Student: Which surface does the binder cover on this target, a membrane-binding protein from Flavobacteriaceae?

Target: MKKILLLLILIAAGLNGVKAQEIRYIPAQKVRTLPDGWHKFVTNGVIFDVEVANGTLVKGNVKWIDNSSYSGSFSNNQISGRGTYTWANGDRYEGSFKNNERSGKGTMYWTNGTKFSGKWKYDKKNGKGKLWEADGMLKEGKWENDKMIAKS

Starting binder, a 93-residue minibinder: MKKPPNKIKVHEPEKIFQVLDFLVENYPNKEVSLLLTDEDTGKLYLIDLTLKAEEGGLVTISGDVREVDASEVNEDDFPEIDLPPPEPLFTKQ

This is the structural model for those sequences.
Amino acid sequence: MKKILLLLILIAAGLNGVKAQEIRYIPAQKVRTLPDGWHKFVTNGVIFDVEVANGTLVKGNVKWIDNSSYSGSFSNNQISGRGTYTWANGDRYEGSFKNNERSGKGTMYWTNGTKFSGKWKYDKKNGKGKLWEADGMLKEGKWENDKMIAKS
Amino acid sequence: MKKPPNKIKVHEPEKIFQVLDFLVENYPNKEVSLLLTDEDTGKLYLIDLTLKAEEGGLVTISGDVREVDASEVNEDDFPEIDLPPPEPLFTKQ
């Protein structure tokens, strides 16, 4: 690696004697002290562009060092509520989250063209849904722990 | 270990944020130089940082980076420091 992490350092410190950019950095435990409103900061190599209220994250954007990202709501400083998570490889989920896990209604898009739209629980397909396979086949039915258990 | 040196060697780029977490938490008004080795190319980088404490626990970090030759630095002037694991705000999914 040296993608996001090294880029943040190089941007902050400048390159080849060019005047460095300023980075707003905060220790994670001090986020509670931020005034209400929108803040852009870095902590532990993670870029935040988020709304803070009463010392907690409400919504916004997060980008990790492997270039994965999240845009949406937070609760208890966890990904919760509606949002979009994009993995480093380009896979993408749009839908509901609970405690950092896909949960509720949502759609997963895999980079190979596979798509699933339906119910999720604990990061697994669980409940009614539709799976569009990369070859164009549509499977509709019920899933349990990522396994299709009934066709409809 | 209350007073970190003003010159620090960093072996892995990802460890820089552990160093920054430590400095921001304990020494938010400090000038420090980091010597970083890019293990893929063997190149050395000297990173000069200025930390300036601001309201709300924020610290502004500014500085410069330059590539240096091994003959331009004395690596013995850049000790490593022991750092606790970083404390993330929340876990990546």

Tutor: It covers an exposed strand edge around the target's I23 and Y25, and a neighbouring face rich in aromatic residues, including F48, W64 and F74. The binder's fourth strand pairs with that edge, its first helix lies alongside, and its tail stretches over the aromatic face. Every structure and outcome here is computed, and none is measured.

Student: Each trial changes the template, the best binder so far. What happens with I61H and L89E?

Tutor: The pair is predicted to be harmful, and no reliable pose emerges. In the template, strand residue I61 lies against the target's Y25, and tail residue L89 against its V31, F48 and L57. Both changes put polar groups on greasy surfaces, so either could be responsible.

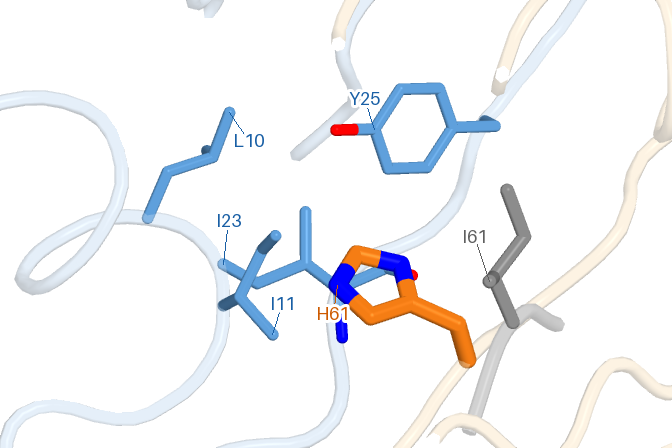
I61H is shown with target L10, I11, I23 and Y25, with the old side chain gray, the new one orange and target residues blue. These views use one predicted model apiece and draw its polar contacts as dashes; the text follows the consensus of the predictions, so the two can differ.

Student: What about G63E?

Tutor: It is predicted to be damaging, again leaving the pose uncertain. G63, in the fourth strand, only grazes the target's A20. A charge may sit poorly beside this largely nonpolar stretch.

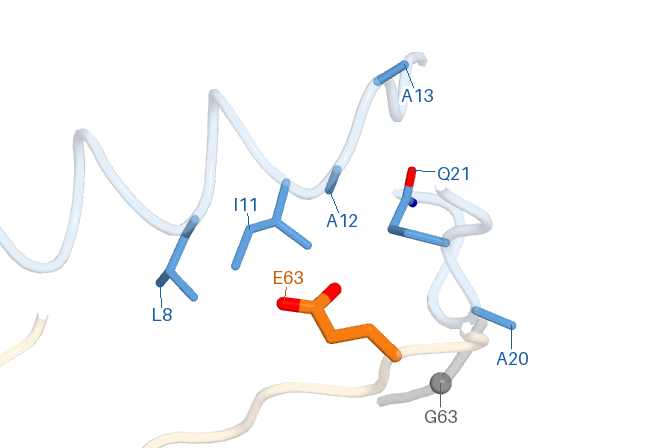
G63E is shown with target L8, I11, A12, A13, A20 and Q21.

Student: And P86S, in the tail?

Tutor: That is predicted to be highly advantageous, and it enters the template. Proline rests against the target's N44, whereas serine hardly reaches it, so the contacts don't explain the gain. Perhaps a more flexible tail settles better.

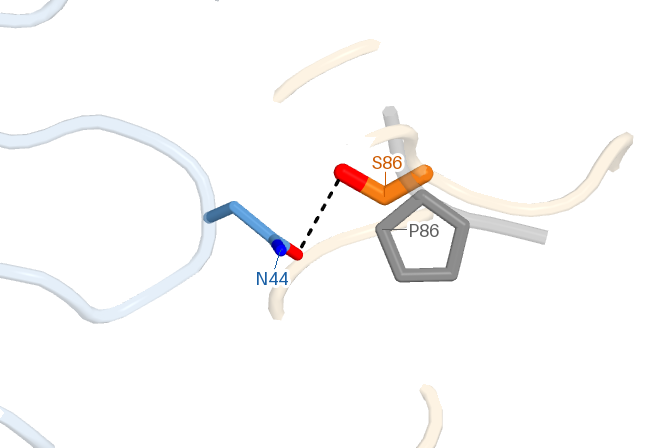
P86S is shown with target N44.

Student: How do T60K and G63Y fare together?

Tutor: They are predicted to be very helpful, and both are carried forward. Along the fourth strand, Y63 makes a backbone hydrogen bond with the target's Q21 and leans on Q21 and I23, extending the pairing. K60 keeps threonine's contact with target E22 and adds R24, despite their like charges. The binder's L58 also reaches target F41. This trial cannot divide the credit.

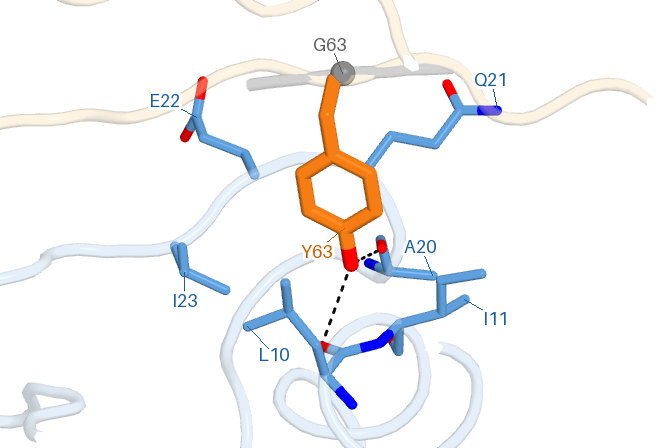
G63Y is shown with target L10, I11, A20, Q21, E22 and I23.

Student: What does L58G do?

Tutor: The change is predicted to be severely damaging. From the fourth strand, leucine reaches the target's I26, L34 and F41, while glycine merely brushes Y25 and I26. Removing the side chain probably leaves a hydrophobic hollow empty.

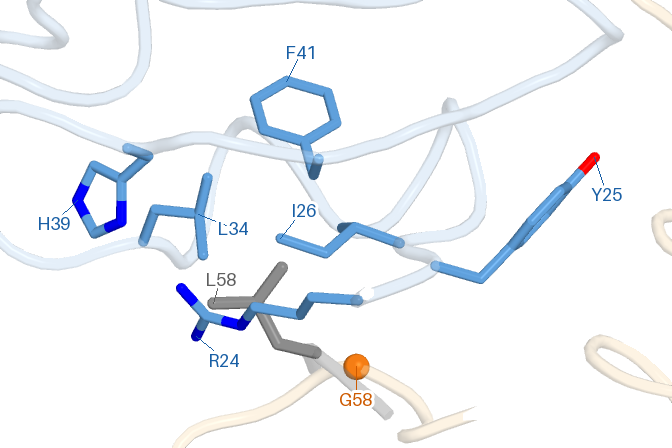
L58G is shown with target R24, Y25, I26, L34, H39 and F41.

Student: And E14R with Y45K?

Tutor: Together they are predicted to be harmful. Neither E14 in the first helix nor Y45 in the third strand has a lasting target contact, and their replacements only skim the target's I4 and L5. The hydrogen bond the template now has between its S86 and target N44 disappears, but the cause is unclear.

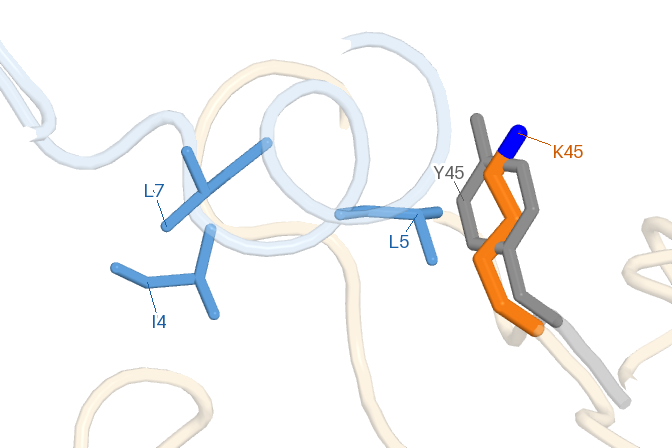
Y45K is shown with target I4, L5 and L7.

Student: What comes of D38F and E54Y?

Tutor: This combination is predicted to be very harmful, with no dependable pose. D38, in the second strand, hydrogen-bonds to the backbone of target M1, and E54, in the third, forms a salt bridge with target R24. Aromatic rings cannot replace those carboxylates, though either loss might be the problem.

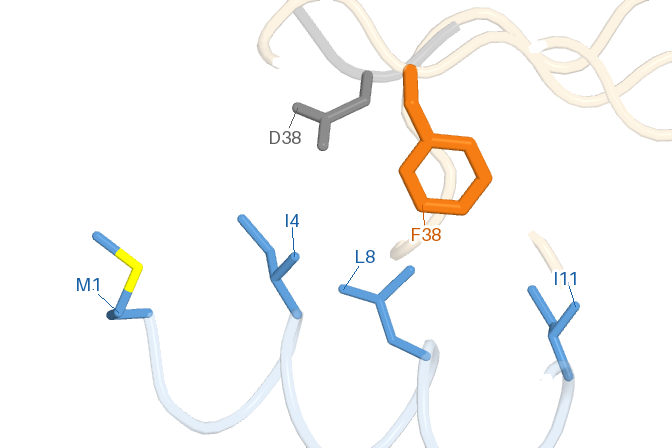
D38F is shown with target M1, I4, L8 and I11.

Student: How does L89M compare?

Tutor: It is predicted to be damaging. Methionine keeps the target's V31, F48 and L57 and adds N77, while the binder's S86 loses its bond to N44. Branched leucine may fit this patch better than a flexible chain does.

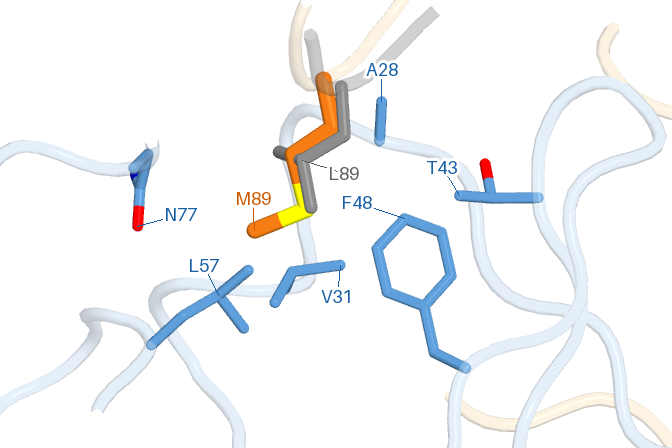
L89M is shown with target A28, V31, T43, F48, L57 and N77.

Student: And L89K?

Tutor: Lysine is predicted to be severely harmful. It leaves the hydrophobic patch and only grazes the target's N44, and the binder's neighbouring F90 loses target I79. Burying a charge there is presumably too costly, which would also fit the trial containing L89E.

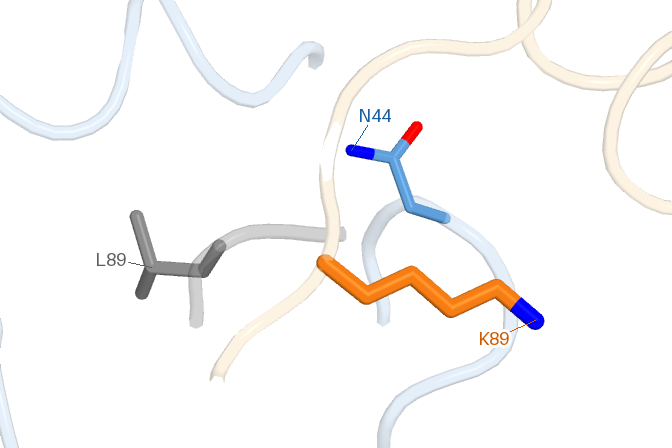
L89K is shown with target N44, with the old binder laid onto the new pose.

Student: What about V59L with K60S?

Tutor: The two are predicted to be highly damaging. L59 preserves the backbone pairing with the target's Y25. S60 hydrogen-bonds to target E22 but gives up lysine's contact with R24. Nearby, the binder's E54 no longer lies against R24, nor L58 against F41, suggesting that the strand sits differently.

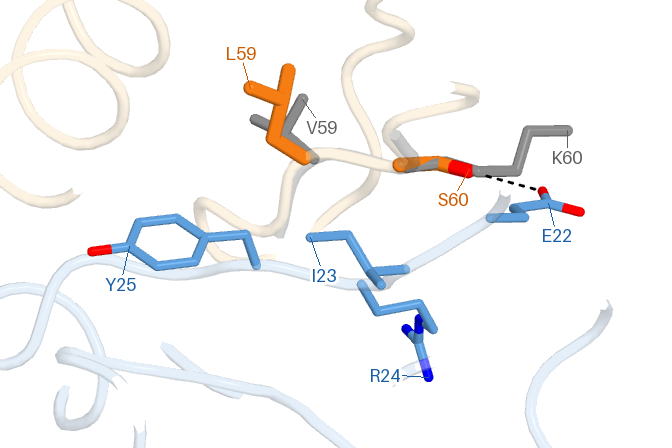
V59L and K60S are shown with target E22, I23, R24 and Y25.

Student: What happens with D21A, in the first helix?

Tutor: It is predicted to be very harmful. Aspartate hydrogen-bonds to the target's Y25, and alanine can only touch it. The binder's L58 also loses F41. That polar link may help position the helix beside the paired strands.

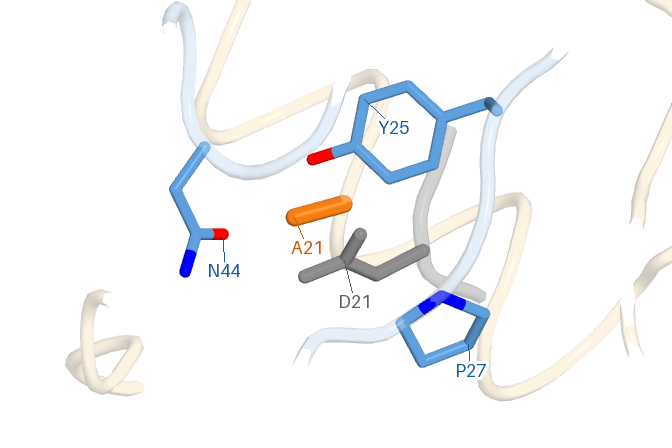
D21A is shown with target Y25, P27 and N44.

Student: And G57H?

Tutor: Histidine is predicted to be severely damaging, and no convincing pose remains. G57 begins the fourth strand, lightly touching the target's Y25, I26 and T33. There may be no room for a ring, or the turn may need glycine's backbone freedom.

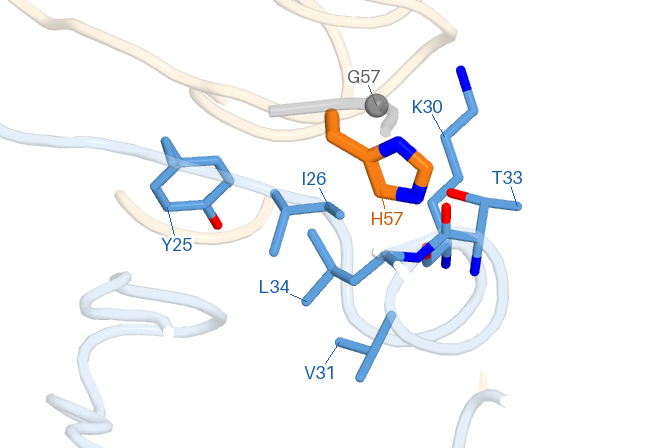
G57H is shown with target Y25, I26, K30, V31, T33 and L34, with the variant laid onto the earlier design's pose.

Student: How do E54D and Y63W do?

Tutor: They are predicted to be harmful as a pair. The shorter D54 retains the salt bridge to target R24 but no longer lies along it. W63 keeps tyrosine's contacts and adds the target's L8, A12 and E22. Touching more surface does not ensure a better design, though neither change can be blamed alone.

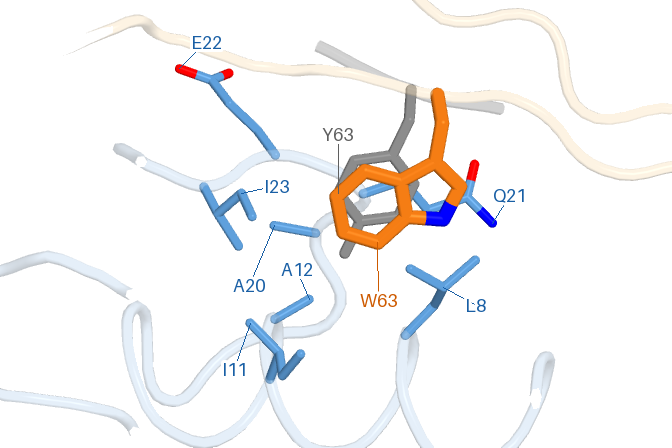
Y63W is shown with target L8, I11, A12, A20, Q21, E22 and I23.

Student: What about I47M and F90L?

Tutor: These are predicted to be tolerated, with about the same result, so the template stays. In the tail, L90 still meets the target's F48, V62, W64, F74 and I79, trading N77 for Q78. M47, in the third strand, gains target L8. The pocket around binder position 90 seems to accept a nonaromatic hydrophobe, unless M47 offsets a loss.

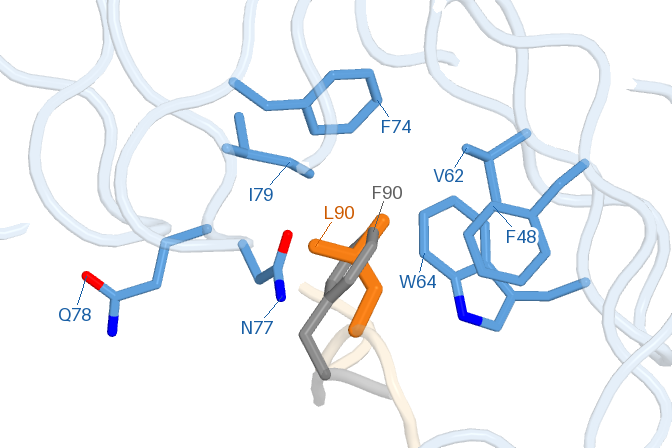
F90L is shown with target F48, V62, W64, F74, N77, Q78 and I79.

Student: What does I61S do?

Tutor: It is predicted to be highly damaging. Serine keeps the backbone pairing with target I23, adds a hydrogen bond there and still touches Y25. However, the binder's D21 loses its bond to Y25, F17 loses N44, and L58 loses F41. Isoleucine's nonpolar bulk probably supports this junction of helix and strand, consistent with the trial containing I61H.

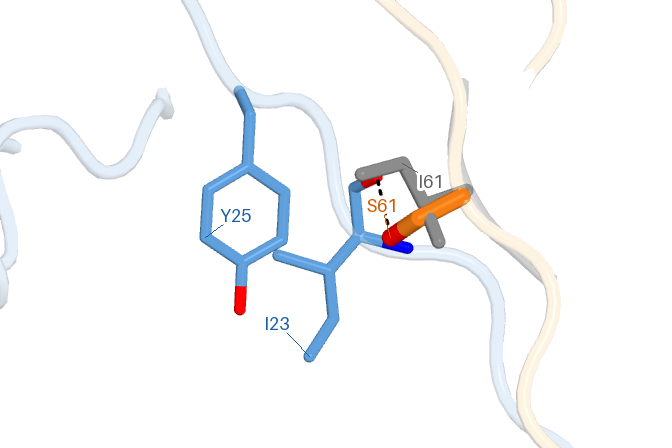
I61S is shown with target I23 and Y25.

Student: And K60S with Y63G?

Tutor: That pairing is predicted to be harmful. S60 again hydrogen-bonds to target E22 and loses R24. G63 loses I23 and the backbone bond to Q21, so this end of the strand looks less well held.

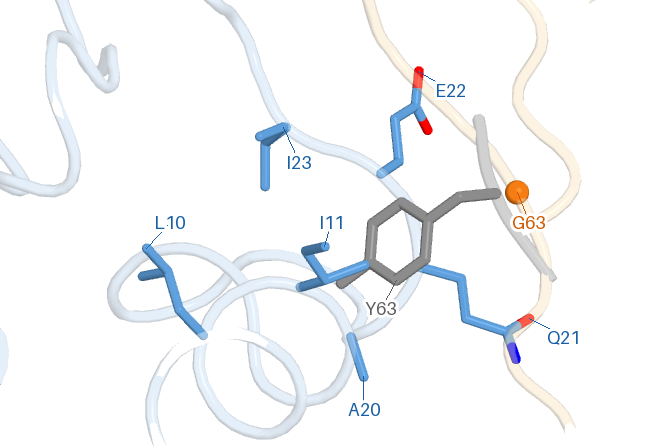
Y63G is shown with target L10, I11, A20, Q21, E22 and I23.

Student: What about Y63G alone?

Tutor: Alone, it is also predicted to be harmful. The backbone bond to target Q21 survives, but the ring's contacts with Q21 and I23 go. This isolates a contribution from tyrosine, probably through covering nonpolar surface that glycine leaves bare and glutamate suits poorly. Lysine's own contribution at binder position 60 remains unsettled.

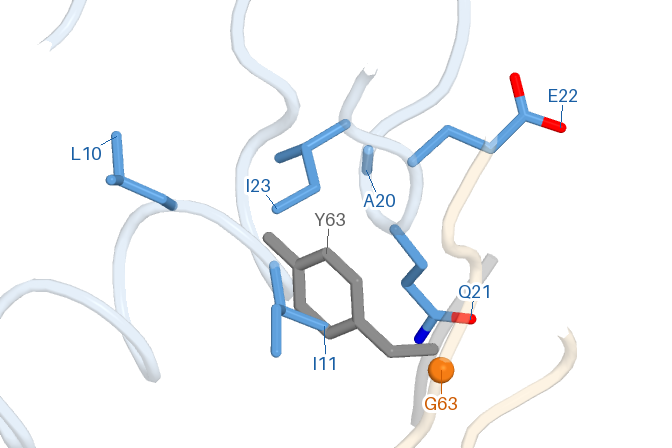
Y63G is shown with target L10, I11, A20, Q21, E22 and I23.

Student: How do E54Q and S62N turn out?

Tutor: They are predicted to be very damaging. Neutral Q54 loses the salt bridge to target R24 and has no stable contact left. N62, in the fourth strand, just brushes the target's Q21 and E22, as serine does. The missing charge is the likelier cause, although it is not isolated.

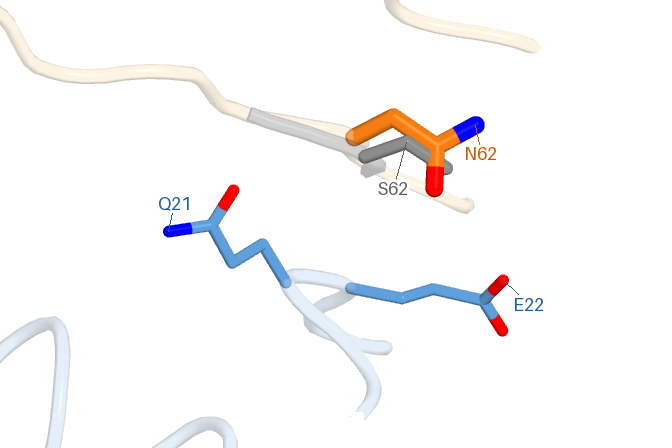
S62N is shown with target Q21 and E22.

Student: Which design is best overall?

Tutor: The template carrying T60K, G63Y and P86S. It is predicted to be far better than the start, with a confidently modelled interface.

Its sequence: MKKPPNKIKVHEPEKIFQVLDFLVENYPNKEVSLLLTDEDTGKLYLIDLTLKAEEGGLVKISYDVREVDASEVNEDDFPEIDLPPSEPLFTKQ

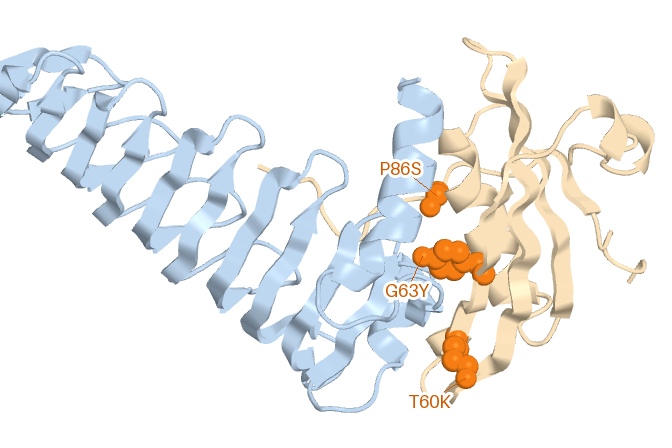
The whole final complex is shown with the target pale blue, the binder pale orange and the side chains that differ from the start as orange spheres.

Student: So what does this target want from a binder?

Tutor: The predictions favor a strand whose positions 59, 61 and 63 pair with the backbone of the target's Y25, I23 and Q21. That strand does best with leucine at 58 reaching target I26, L34 and F41, isoleucine at 61 against Y25, and tyrosine at 63 over I23. Around it, they favor aspartate at binder position 21 to bond with Y25 and, less certainly, glutamate at 54 to meet R24.

In the binder's tail, they favor serine over proline at 86, leucine at 89 for the target's V31, F48 and L57, and a sizeable hydrophobe at 90 for the pocket around W64 and F74. They argue against charge at binder positions 63 and 89, a bulky replacement for G57, and shrinking the side chains at 21, 58, 61 or 63.